# Fitting a nanobody to a four-helix bundle

This site mixes oily side chains with charged and polar ones, spread over helices and their adjoining loops. A binder has to cover the nonpolar surface without stripping water from charges it cannot pair. The target is a four-helix bundle protein from Niastella vici, and the binder is a nanobody (VHH).

Target sequence: MSINTFLDLEVYQLAHKFAMKIFEITHRFPPEEKYSLTDQIRRSSRSIAVNTAEGWGKRLYVGNFKRHLVDGMGSLEESKSWLLFAKDCNYIAIDIYNQLFAEAEVLGSKLRRLYDNWKDFNT

Starting nanobody: QVQLQESGGGLVQAGGSLRLSCAASGSVTSNTLMGWYRQAPGKQRELLASILGDRPFGYADSVKDRFTISRDNAKNTVYLQINSLKPEDTAVYYCNSNGFARGGRLEDYWGQGTQVTVSS

The two are predicted to dock like this:
């Protein structure tokens, strides 16, 4: 198994999938949210994947890669907060919220694992 | 405003398969989230699979490798293929439709359910 590009990273693949699910479900959200909740959750969920790719591009410097992974973790937590608002505003059903939140938790653990293990590759 | 009719349940031996059907009538659009749930006696209702438009949206981890949701738009019917059945899968299976009504309110509609019984 070889990792030649950021597209090969499991974290990137999961983050991209999560962002696409957010894109799809937010299409149903009220037009009043277009430039608020919808815009913000789409931006934050996409940022998880983008930070992973950006960090990969800077991976020669361990500190740079890890800084972007931390930014990705922050965007993940922001996305969880926007999901909670979407549930409480009754834009998504509780069971769909629970599924998306569980996927975010798995993604978060994978992000932390990549962060913790990267140093081992380059020592 | 949406009527749902499940079918395809029954008694099956462990290791067997069933295909559950949910025929929908009324206002089902590409923005309507359709889902399959189950409820065993004494347990809480559990979301198993969901589909948005004609693409699967998510699966519960407990059934991810054994269950497949799909949709036939021409028949306005959603299916749940349930494979490698275990006695623990014994439950009433419900179809759900979740969409926005004309006032912008999120509404749920439920079918009557179909019994699946898995014998050991």

All structures, and all verdicts on binding, are computed rather than measured. Numbering runs sequentially along each chain, not by an antibody scheme. Residues belong to the binder unless marked as the target's. Each round mutates the current lead, initially the starting nanobody.

## Round 1: L33F/F57A

L33 in CDR1 rests against target I96. F57 in CDR2 covers target K21, I25 and L100, and has a backbone hydrogen bond with that lysine.

Predicted binding deteriorates sharply versus the current lead, and no reliable pose emerges. Alanine probably leaves the nonpolar patch uncovered, though the larger residue at 33 may also contribute.

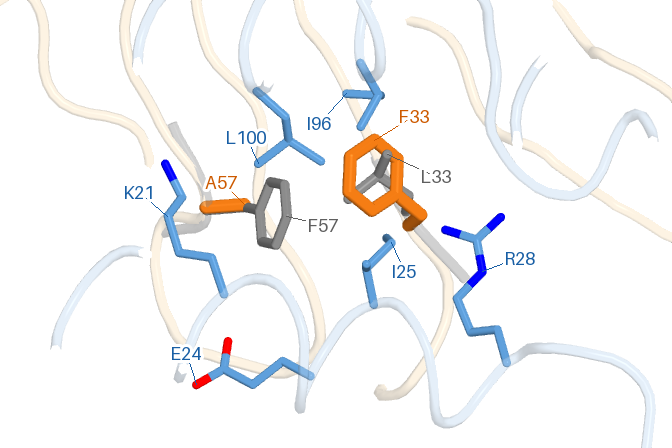
F57A and L33F overlaid on the lead's pose near target K21, I25 and I96, with old side chains gray, new ones orange and target residues blue. In every panel, a dashed line is a polar contact in that particular model; a bond that most other predictions lack is treated as absent in the text.

## Round 2: N31K/L33F/F57L

N31 in CDR1 lies against target R28, with a backbone hydrogen bond between them. L33 and F57 again start on the nonpolar patch.

The model says these mutations greatly weaken the interface, and it cannot place the binder with confidence. In this background, leucine may cover too little of what F57 covered.

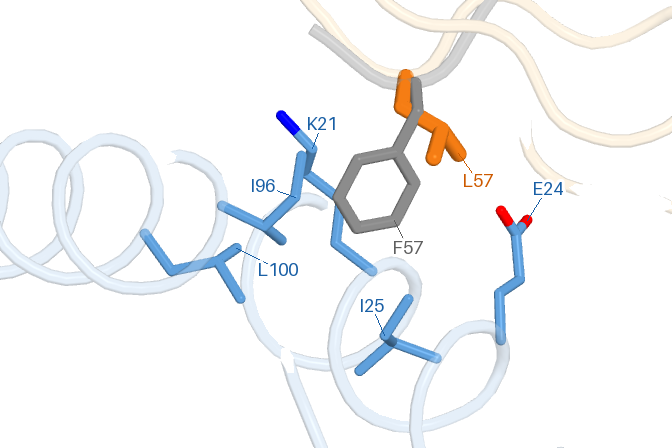
F57L overlaid on the lead's pose near target K21, I25 and L100.

## Round 3: L52W/L106S

L52 in CDR2 touches target E24 and I25, while L106 in CDR3 meets target loop residues N90 and I92.

In this binder, the pair is predicted to reduce binding severely, leaving the pose uncertain. Tryptophan may crowd the helix, or serine may give up useful nonpolar contact.

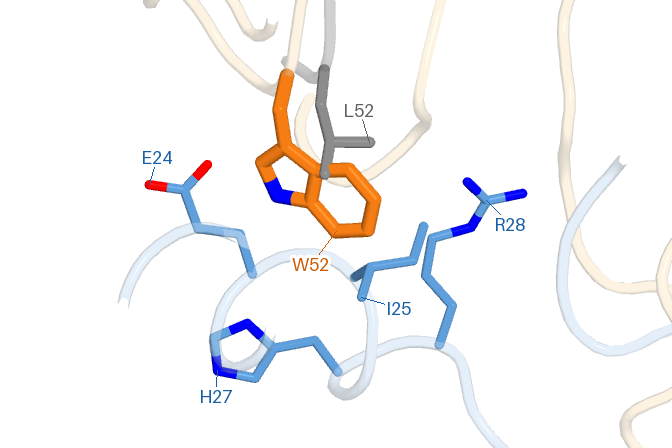
L52W near target E24, I25, H27 and R28.

## Round 4: N31E/L106E

N31 adjoins target R28, and L106 sits on target N90 and I92.

Against the current lead, N31E/L106E is predicted to make a much poorer binder, with no dependable pose. Glutamate near an arginine looks attractive, but a carboxylate against target I92 could be costly to desolvate.

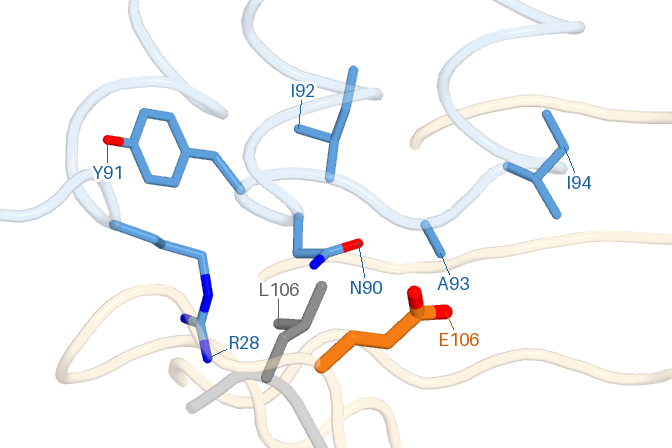
L106E near target R28, N90, I92 and A93.

## Round 5: F57R/N98V

F57 spans target K21, I25 and L100. N98 in CDR3 hydrogen-bonds to target R28.

Computed binding falls far below the current lead's, and no convincing complex forms. Valine has no side-chain hydrogen-bonding group, and arginine brings positive charge toward target K21. Either could be responsible.

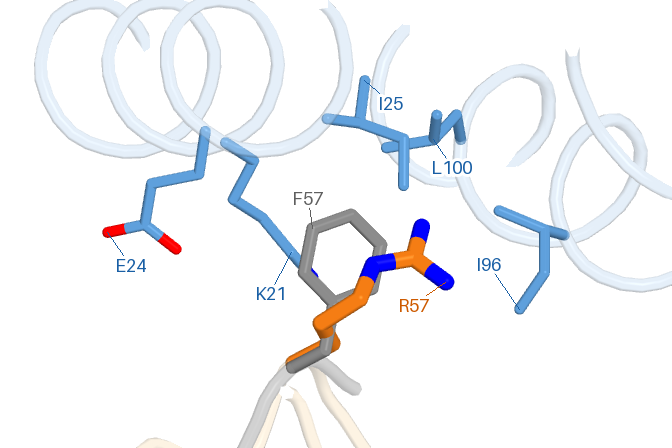
F57R overlaid on the lead's pose near target K21, E24 and I25.

## Round 6: G58L/L106M

G58 in CDR2 only grazes target K21 and Q99. L106 contacts target N90 and I92.

The model says the pair strengthens the interface, and it becomes the current lead. L58 reaches target K21, I96, Q99 and L100, while M106 adds target A93. Y59 gains a backbone hydrogen bond with target Q99. The added packing plausibly outweighs the losses: Y37's hydrogen bond to target D95, and F57's backbone bond to target K21 and contact with target L100.

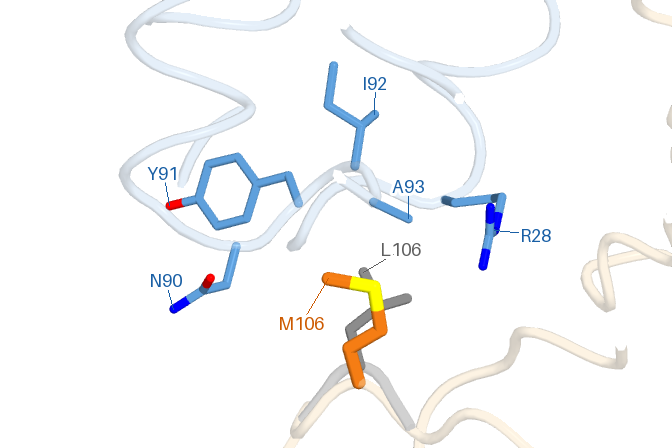
L106M near target N90, Y91, I92 and A93.

## Round 7: L33M/F57E/M106F

L33 touches target I96, F57 now lies on target K21, E24 and I25, and M106 follows target N90, I92 and A93.

Here the mutations are predicted to cut binding drastically, and no trustworthy pose remains. Glutamate could be repelled by target E24, and a rigid ring may fit the loop less well than methionine.

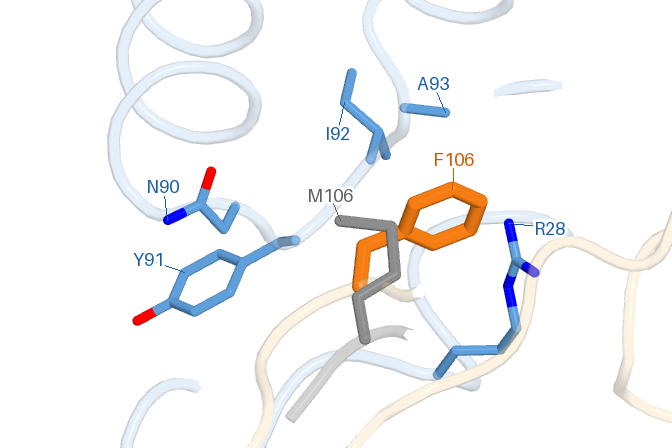
M106F near target N90, I92 and A93.

## Round 8: N31T/R55F

N31 has its backbone hydrogen bond with target R28. R55 in CDR2 forms a salt bridge with target E24.

Against the current lead, the variant is predicted to be a poorer binder. Both new residues touch the same partners, but the hydrogen bond and salt bridge disappear, as do L58's contact with target L100 and Y59's bond to target Q99. Restoring Y37's bond to target D95 and F57's contact with target L100 apparently cannot compensate.

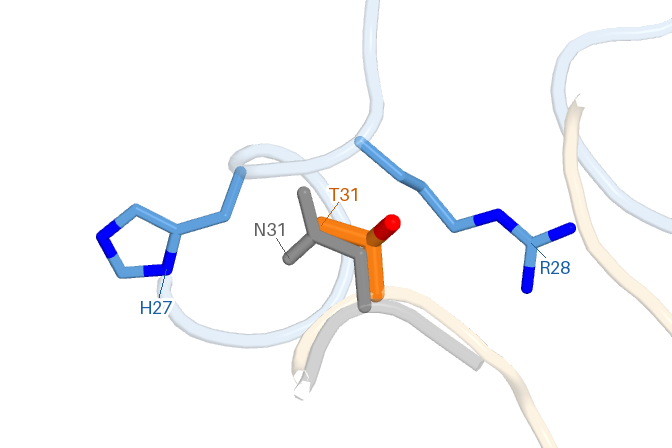
N31T near target H27 and R28.

## Round 9: M34F/L58F/N98D

M34 in CDR1 has no consistent target contact. L58 sits among target K21, I96, Q99 and L100, and N98 hydrogen-bonds to target R28.

Predicted binding deteriorates steeply versus the current lead, even though D98 forms a salt bridge with target R28. F34 remains off the interface, F58 keeps only target Q99, and Y59 loses its backbone bond. The ring may not fit where leucine did.

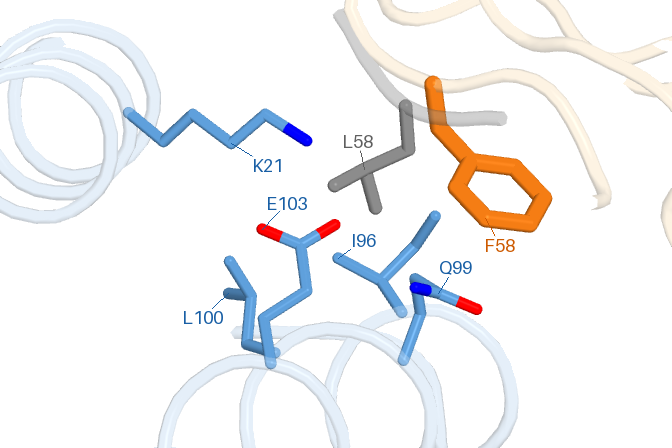
L58F near target K21, I96, Q99 and L100.

## Round 10: L33I/Y59W

L33 contacts target I96, and Y59 in CDR2 has a backbone hydrogen bond with target Q99.

The model says L33I/Y59W strengthens the interface, so both are carried forward. I33 touches target R28 as well as I96, and framework R45 gains a salt bridge with target D95. W59 merely brushes target Q99 and E103, and both 59 and 98 lose backbone bonds. The benefit may come from a small overall repositioning.

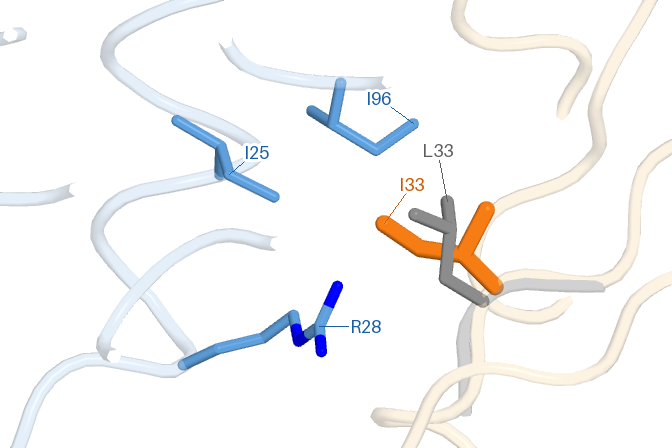
L33I near target I25, R28 and I96.

## Round 11: L58F/N98D

L58 still nestles against target K21, I96, Q99 and L100, and N98 hydrogen-bonds to target R28.

In this binder, the pair is expected to reduce binding heavily, and the pose is unresolved. M34F is therefore not needed for a loss like round 9's, although L58F and N98D remain unseparated.

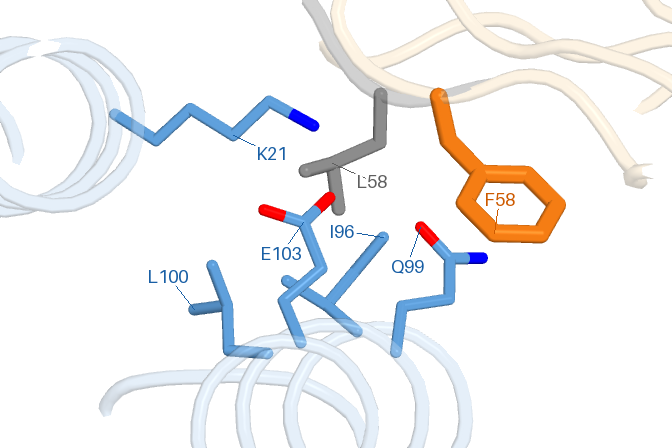
L58F among target K21, I96, Q99, L100 and E103.

## Round 12: N31K/I33F/F57L

N31 contacts target R28, I33 touches target R28 and I96, and F57 covers target K21, E24 and I25.

Against the current lead, this set is predicted to give a better binder, and it takes over as lead. K31 keeps the backbone bond, F33 stays on target I96, and L57 retains target K21 and E24. L58 largely withdraws, while W59 settles onto target K21, I25, I96, Q99 and L100.

These same residues fared badly in round 2, before 58, 59 and 106 changed. A smaller residue at 57 may pay off only when tryptophan can take over the patch.

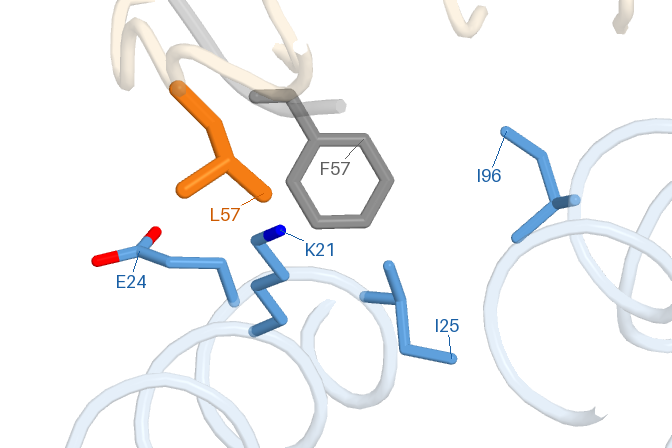
F57L near target K21, E24, I25 and I96.

## Round 13: R55S/L57N

R55 pairs with target E24 and leans on target H27. L57 touches target K21 and E24.

Computed binding drops far below the current lead's, with no credible pose. Short polar residues probably sacrifice both the salt bridge and the packing along this helix.

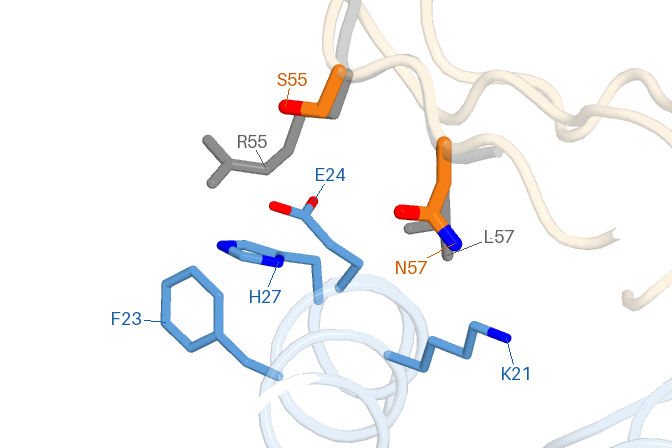
R55S and L57N overlaid on the lead's pose near target K21, E24 and H27.

## Round 14: L58F/W59Y

L58 now only skims target K21. W59 covers target K21, I25, I96, Q99 and L100, with a backbone hydrogen bond to the lysine.

The model says the pair weakens the interface greatly, and it finds no secure placement. Tyrosine may be too small to replace the indole, but every variant carrying L58F has also fared badly.

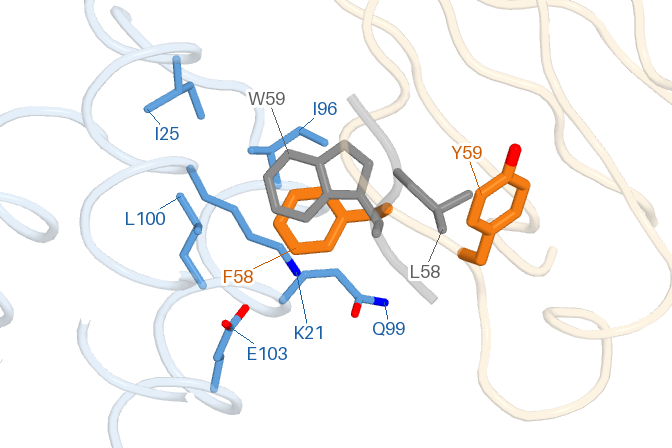
W59Y and L58F near target K21, I25, I96 and L100.

## Round 15: K31L/F33L/F100Y

K31 and CDR3's F100 both lie against target R28, and F33 contacts target I96.

In this binder, the mutations are predicted to reduce binding. L31 and L33 preserve their predecessors' contacts, and Y37 regains its bond to target D95, but Y100 only grazes target R28 and P30. Looser packing on the arginine is a plausible cause.

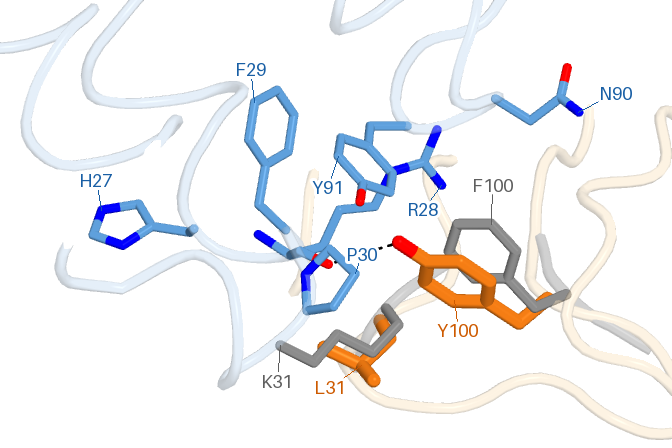
K31L and F100Y near target H27, R28 and P30.

## What the target wants

The best design comes from round 12 and carries N31K/L33F/F57L/G58L/Y59W/L106M. It is predicted to bind far better than the start, with a confidently modelled interface.

Final nanobody: QVQLQESGGGLVQAGGSLRLSCAASGSVTSKTFMGWYRQAPGKQRELLASILGDRPLLWADSVKDRFTISRDNAKNTVYLQINSLKPEDTAVYYCNSNGFARGGRMEDYWGQGTQVTVSS

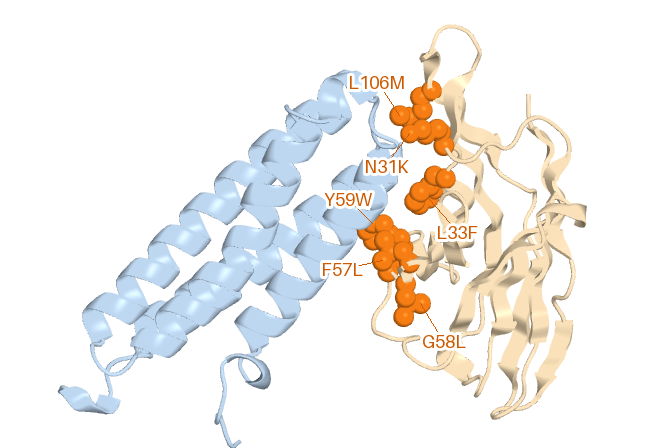
The final complex, with the target pale blue, the binder pale orange and side chains that differ from the start as orange spheres.

The predictions favor broad nonpolar cover over target I25, I96 and L100. Tryptophan at 59 supplies it here, flanked by F33 and L57, with leucine retained at 58. Flexible, nonpolar M106 suits the target loop from N90 to A93.

Target R28 is held by K31's backbone, hydrogen bonds from N98 and packing from L52 and F100. Complementary charges ring the site: R55 with target E24, R45 with target D95, and D61 with target K17.

The predictions disfavor tiny, polar or charged residues at 57, serine, glutamate or phenylalanine at 106, phenylalanine at 58, and replacing R55 or N98. All were tested alongside other mutations, so individual blame is uncertain. Positions 33, 57 and 59 are best considered together, since the same residues can be predicted to help in one background and hurt in another.